# A helical minibinder for Bartonella tribocorum tRNA N6-adenosine threonylcarbamoyltransferase

A methionine stands out from a largely nonpolar helical face of this tRNA-modifying enzyme, with charged residues around the edges. An 83-residue minibinder lies across that face, mainly through its second and third helices. All structures here are models, and every effect on binding comes from calculation rather than from the bench.

Target sequence: MRLLGIETSCDETAAAVIEYNNESSSRILSNIVWSQIDHHAPYGGVVPEIAARAHVEILDHLILQALTEANTKLKDIDGIAATSGPGLIGGLLVGVMSAKALSLATGKPFIAVNHLEGHALTAVLTHNVKFPYLLLLVSGGHTQTILVHGVGNYQRLGTTIDDALGEAFDKTAKLLGLPYPGGPALEKAALLGDKNRIPLPRPLKGEKRLDFSFSGLKTAVRQAATAIAPLTENDVADIAASFQAAVTDTVRDRVHLALQHFTHQYPLSHDQEKHSPALVVAGGVAANQALRSTLQELAHQHGFEFIAPPLSLCTDNAAMIAFAGAQKLAQGETSSLDIAPRSRWPLDEKAIPLIGMGRRGTKA

Starting binder: DDLPDKAVKKFLKAVEEDDLDDVLAVVSVILKLMRFFMKHFEKLDEDDDDDDDEEEREKKINKYFKELQKVLEKIKKAKKKKK

Folding the sequences together gives this model.
Amino acid sequence: MRLLGIETSCDETAAAVIEYNNESSSRILSNIVWSQIDHHAPYGGVVPEIAARAHVEILDHLILQALTEANTKLKDIDGIAATSGPGLIGGLLVGVMSAKALSLATGKPFIAVNHLEGHALTAVLTHNVKFPYLLLLVSGGHTQTILVHGVGNYQRLGTTIDDALGEAFDKTAKLLGLPYPGGPALEKAALLGDKNRIPLPRPLKGEKRLDFSFSGLKTAVRQAATAIAPLTENDVADIAASFQAAVTDTVRDRVHLALQHFTHQYPLSHDQEKHSPALVVAGGVAANQALRSTLQELAHQHGFEFIAPPLSLCTDNAAMIAFAGAQKLAQGETSSLDIAPRSRWPLDEKAIPLIGMGRRGTKA
Amino acid sequence: DDLPDKAVKKFLKAVEEDDLDDVLAVVSVILKLMRFFMKHFEKLDEDDDDDDDEEEREKKINKYFKELQKVLEKIKKAKKKKK
């Protein structure tokens, strides 16, 4: 079964073709990703209108490129999957409406995919991870620990109550005068800094709740930077190093509790024929070496296997959307052409809402 | 107004000629309509994290979605008639 996937939820335009096989490993036949980074860099972050216009300018060419590189004709596609939320509503429209048009033209099914579900299932595609597993999801405006019981069966254990981890990195990088994208820039600056120079809080550390908080850390960085302004390059490096250390400690503490919760619900087996459960990391956090090393050590300490997909599949891409769509289609799930994209679509809709509660619905 | 009807005709022509390998013809029709509607809703370029401002922006985008959906319904009906 071959699926066309389309991803336009934020600042990357993507199209992919996968070959899904329920009896053997699935394959990525093409995975075309076009980053809008140069369009957004002057603004220090993603501008929704710029993102939507960029998607409109190139998506048709990326779909053609994805089909061509996969050596696949449009008639040979068994379904069209598109990210239908969460994300920037203007960008989501571009992908969803294009997928609906392709569905009408071909008579093939349309599958509306949750962006977070794409990230959640990527390790199944790349590493054949077995359910259940614990997921740390850090993508866009999301920071969550999720117990993945199976396809379509997700239990949120914790979420950020304020800023997402990626937002905290970007906002701190902007405060320090570092270039966009802020995460890599901050990580690079931190390599030269003294992580112990600036005392910074570790929000919620030691508390029983599994949730994350990063906004207090942002405030503390602003206060420290103001107190020693104007900042030298050494000051920037030391603040960046201290910030990254505080984030790393916070994530370690929060994921530690999530691993304990997982083990309580799924006790570890000493049977040598059973595999260790996995800690799966999805999204941009897998690219940060300090966080990656910490999570790998933490997984080992808990008797878990640490799994992260290849970095190119940890960021936004269409191969994960095509794969999630293929799994849904294989179960007989398709979507109406009447479905509207959703700017807010939590992966666990039964969880108590903590952010984005209002007229637009629950973010997480 | 004329652009949505022209888009429907162009889409149906691409489908009728059985040229399903021409992804640019099919998707480009929808993308052209999106470009047209974006120009008419340009006041969405105000970027503010205030919930009230985001709500107003989503109302404008929802009007946009409804117009695009009407084009899909025209195509769907026209395709049924050619059965």

Mutations are always in the binder. Each trial is built on and compared with the reference, the best design so far, which is initially the starting binder.

## Trial 1: V26->Y/R35->N/F65->V

Predicted binding is far weaker. Binder F65, in helix 3, rests against target L93, M97, A340 and P341, whereas valine reaches only A340. In helix 2, N35 gives up arginine's salt bridge to target E57 and its hydrogen bond to the V56 backbone, and Y26 loses target L102. The binder also moves, and any of these losses could contribute.

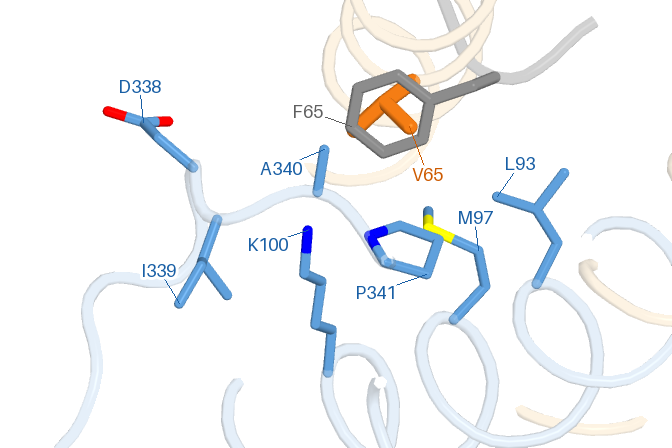
F65->V beside target L93, M97, A340 and P341, with the old side chain gray, the new one orange and target residues blue. Dashes in these pictures mark polar contacts in a single prediction; the text counts only contacts that most of the models share.

## Trial 2: E54->R/L68->Y/I75->F

This helix 3 variant is predicted to bind far worse. Originally, binder E54 grazes target R360, L68 meets target M97, and I75 meets target L104. The variant cannot be placed reliably, so its contacts are unknown. Arginine facing arginine may repel, and the aromatic rings may be too bulky.

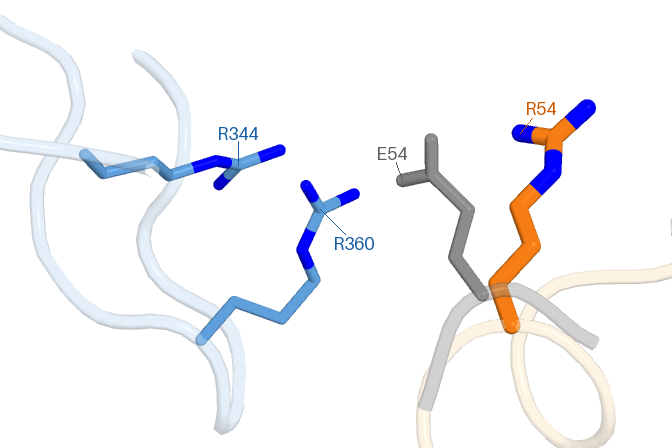
E54->R near target R344 and R360.

## Trial 3: L31->D/E58->H/L68->F

The result is a large predicted loss. Binder L31, in helix 2, lies against target V56 and D60, so aspartate would put a negative charge beside both a nonpolar side chain and another acid. Binder E58 has no stable contact to lose, while position 68 again takes a ring. With no dependable model of the complex, these explanations remain guesses.

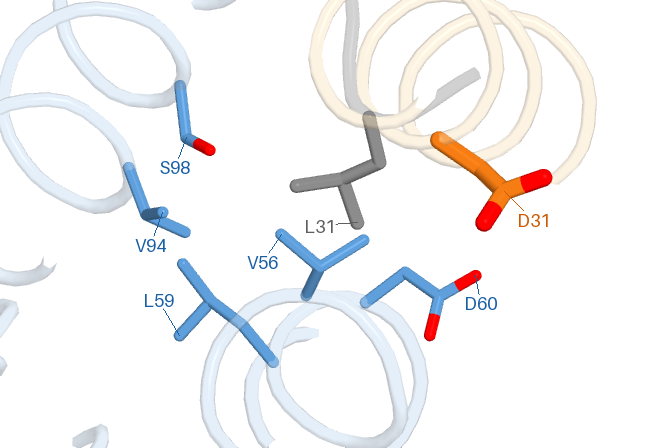
L31->D among target V56, L59, D60, V94 and S98.

## Trial 4: F11->Y/V26->S/F65->L

These mutations are predicted to weaken binding greatly. Binder F11, in helix 1, covers target A101 and A105, but tyrosine finds no lasting partner. S26 only brushes the surface where valine sits against target L102 and A105. L65 keeps target L93 and A340 but loses M97 and P341. As with valine, the smaller side chain seems unable to span this hollow.

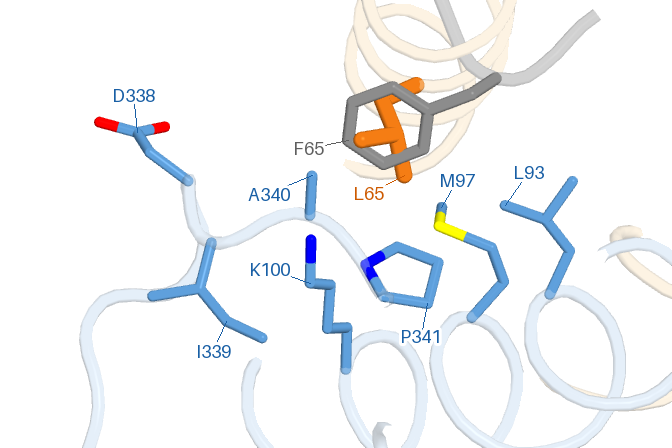
F65->L beside target L93, M97, A340 and P341.

## Trial 5: M34->I/I61->M/I75->L

Predicted binding is stronger. I34, in helix 2, keeps methionine's contacts with target V56 and V94 but releases M97. The longer, flexible M61 adds target G90 to the existing I89 contact, and L75 stays near target L104. Binder L20 also settles against target L64 and L74. Nonpolar shapes may fit better overall, though no mutation can be credited alone. All three carry forward into the new reference.

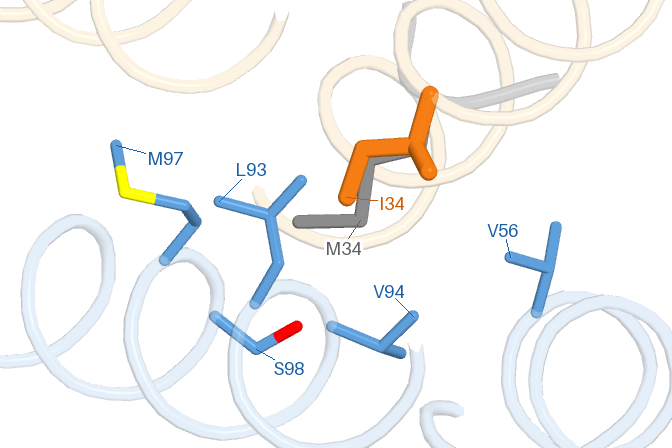
M34->I near target V56, V94 and M97.

## Trial 6: A14->T/I34->V/E54->D

The variant is predicted to bind worse. Shortening binder I34 to valine keeps target V56 but loses V94, plausibly leaving a gap. D54 preserves the salt bridge that glutamate makes with target R360 in the reference, and neither residue at position 14 engages the target consistently.

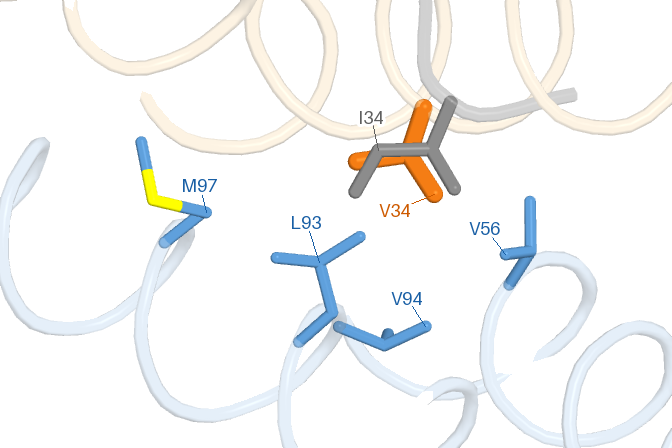
I34->V near target V56 and V94.

## Trial 7: M38->F/E58->N

This pair brings a predicted gain. At the end of helix 2, binder M38 touches target A52 and V56. Phenylalanine keeps these, adds R53, G90 and V94, and comes with a backbone hydrogen bond to R53, suggesting that the ring fills spare room. N58 retains glutamate's hydrogen bond to target S343 but leaves R360, while binder D51 and E54 gain salt bridges to target R360 and R344, respectively. Either mutation may help, and both join the reference.

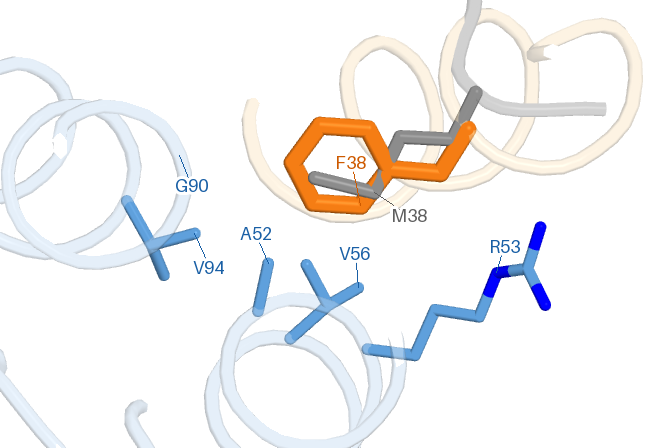
M38->F among target A52, R53, V56, G90 and V94.

## Trial 8: V8->I/L20->F/L72->F

Predicted binding is weaker. Binder F20, at the start of helix 2, keeps target L64 but trades L74 for L67. F72, in helix 3, adds target A101 and L337 to leucine's M97, K100 and L104. Position 8 stays off the interface. Meanwhile, binder F38 loses its hold on target R53, so extra bulk may disturb the fit farther away.

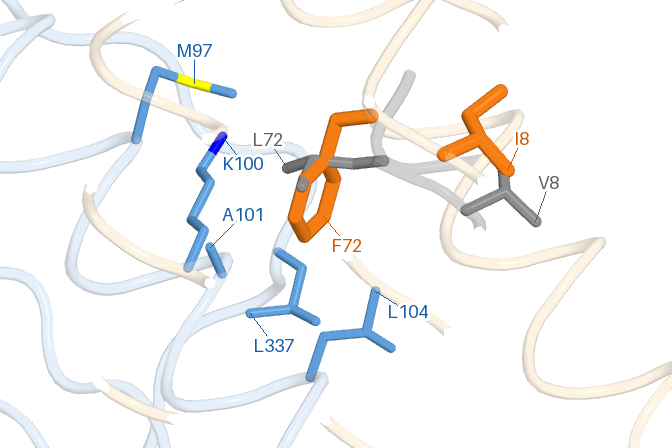
L72->F/V8->I, with target M97, K100, A101, L104 and L337 drawn.

## Trial 9: L20->F/R35->K/R57->W

The outcome is a predicted loss. Binder W57, in helix 3, lies against target P48 and E49 but cannot reproduce arginine's salt bridge to E49, a plausible cost. K35 maintains the pairing with target E57. This time F20 adds target L67 while keeping L64 and L74, yet the wider coverage does not rescue the variant.

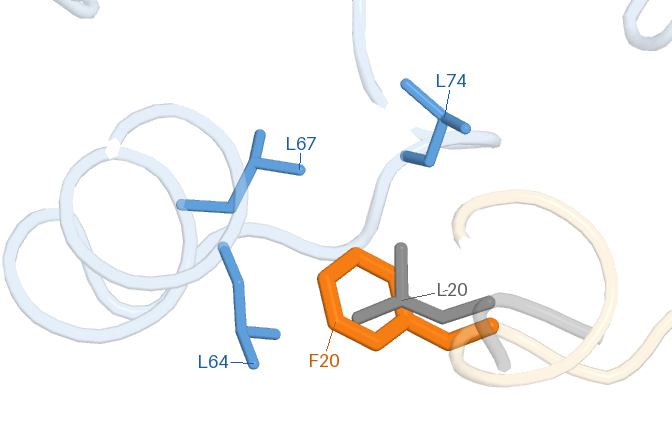
L20->F beside target L64, L67 and L74.

## Trial 10: D51->Y/Q69->E/L75->Y

This helix 3 combination is predicted to weaken binding sharply. Binder Q69 hydrogen-bonds to target K100 and the L337 backbone. Glutamate forms a salt bridge with K100, but loses the backbone bond and puts negative charge near target D338. Y51 abandons the salt bridge to target R360, and Y75 loses leucine's faint contact with target L104. The binder sits differently, perhaps because its polar anchors are disrupted.

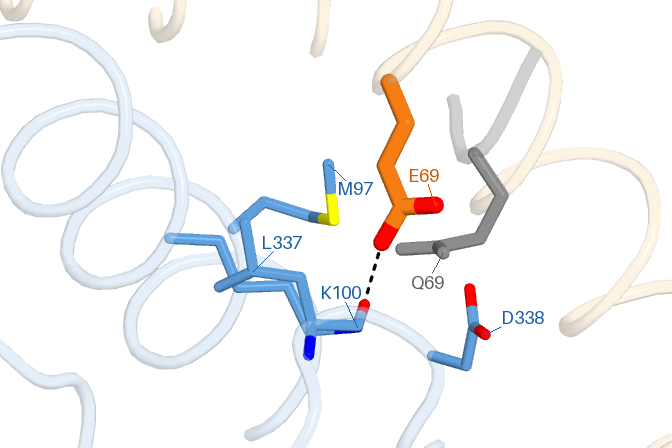
Q69->E near target K100, L337 and D338.

## Trial 11: S28->I/L31->F/R35->Y

Predicted binding is much weaker. Along helix 2, I28 still touches target D60 but cannot make serine's hydrogen bond. F31 leaves target V56 and D60 for L59 and S98. Y35 turns from target V56 and E57 to R53, forfeiting a salt bridge. Replacing polar partners with nonpolar bulk probably suits this acidic edge poorly.

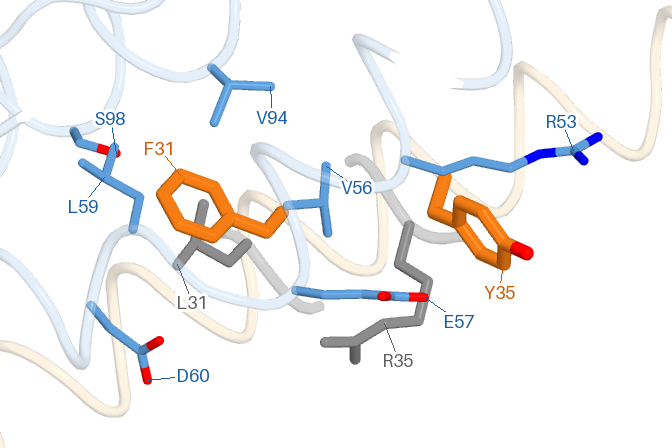
L31->F/R35->Y near target R53, V56, E57, L59, D60 and S98.

## Trial 12: S28->T/R35->K

The pair is predicted to bind worse. Binder T28 keeps the hydrogen bond to target D60, and K35 keeps both the V56 contact and the E57 salt bridge on the target. The contacts offer no clear explanation.

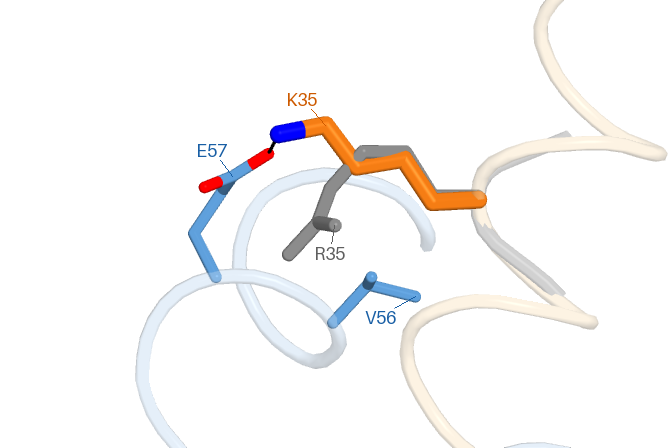
R35->K beside target V56 and E57.

## Trial 13: F11->Y/V23->P/R35->K

These mutations give a predicted loss. Tyrosine again disengages at binder position 11, where phenylalanine now rests on target L104 and A105. P23 adds target T106 to valine's L74 and A105, but proline lacks a backbone NH and may distort helix 2. K35 still pairs with target E57.

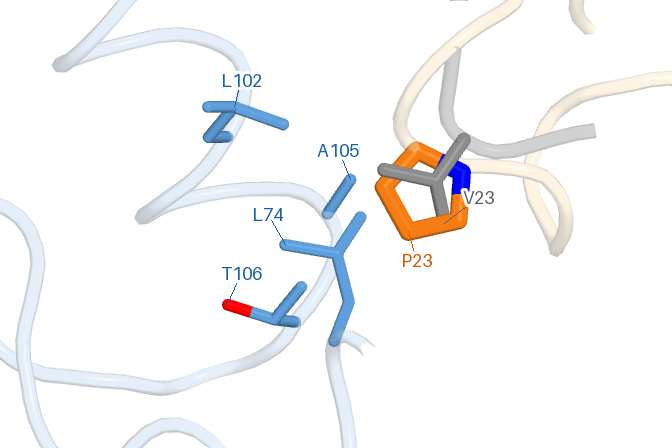
V23->P near target L74, A105 and T106.

## Trial 14: L72->F/K76->A

Predicted binding weakens. Binder F72 adds target L337 to leucine's contacts, and A76 still touches target L104, as lysine does. Elsewhere, binder L20, V23 and L24 lose target L74, A105 and I63, respectively, although other contacts appear. The ring may unsettle neighboring packing, but its effect is not isolated.

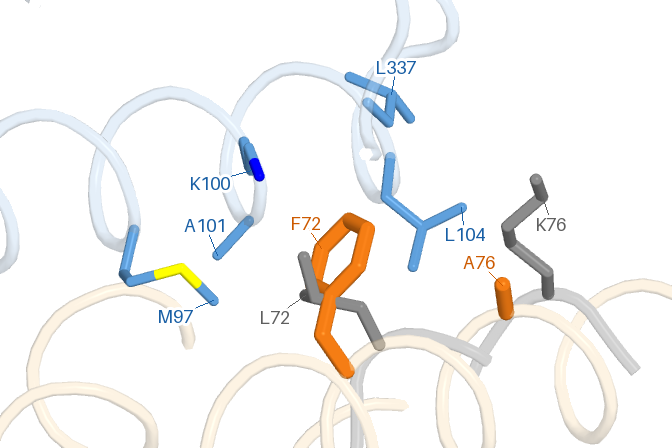
L72->F/K76->A beside target M97, K100, L104 and L337.

## The resulting design

The best design is that of trial 7, carrying M34->I/M38->F/E58->N/I61->M/I75->L. It is predicted to bind better than the starting binder, and its interface is modelled with confidence.

Final binder: DDLPDKAVKKFLKAVEEDDLDDVLAVVSVILKLIRFFFKHFEKLDEDDDDDDDEEERNKKMNKYFKELQKVLEKLKKAKKKKK

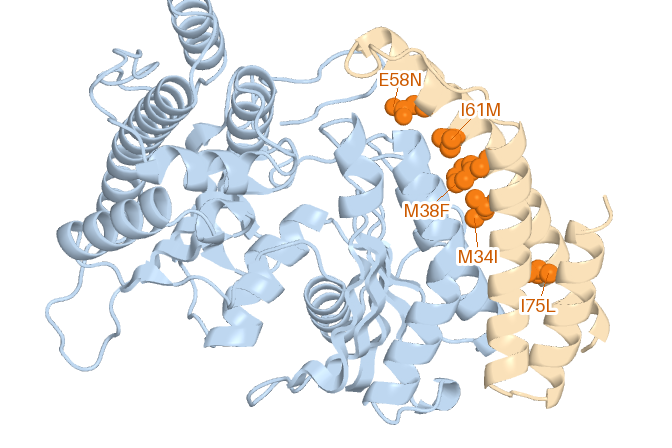
The final complex, with the target pale blue, the binder pale orange and side chains that differ from the start as orange spheres.

## What this target wants

The predictions favor a closely fitted nonpolar core. Binder I30, F65, L68 and L72 surround target M97, while L31, I34 and F38 cover target V56, and M61 reaches target I89 and G90. Binder F11, L20 and V23 extend the patch toward target L74 and A105. Phenylalanine suits positions 11, 38 and 65, whereas aliphatic side chains are favored at 20, 31, 34, 68 and 72.

At the rim, the favored design matches polar partners: binder S28 with target D60, R35 with target E57, R57 with target E49, N58 with target S343, and neutral Q69 with target K100 and the L337 backbone. Acids at binder positions 51, 54 and 55 face the arginines of the target's loops.

Mutations are only tested in groups, so single-site lessons are inferences. Still, the predictions argue against shrinking F65 or I34, placing acids near target D60 or D338, removing salt bridges, putting proline at 23, or adding rings merely to touch more surface. Even lysine for R35 appears only in variants with weaker predicted binding.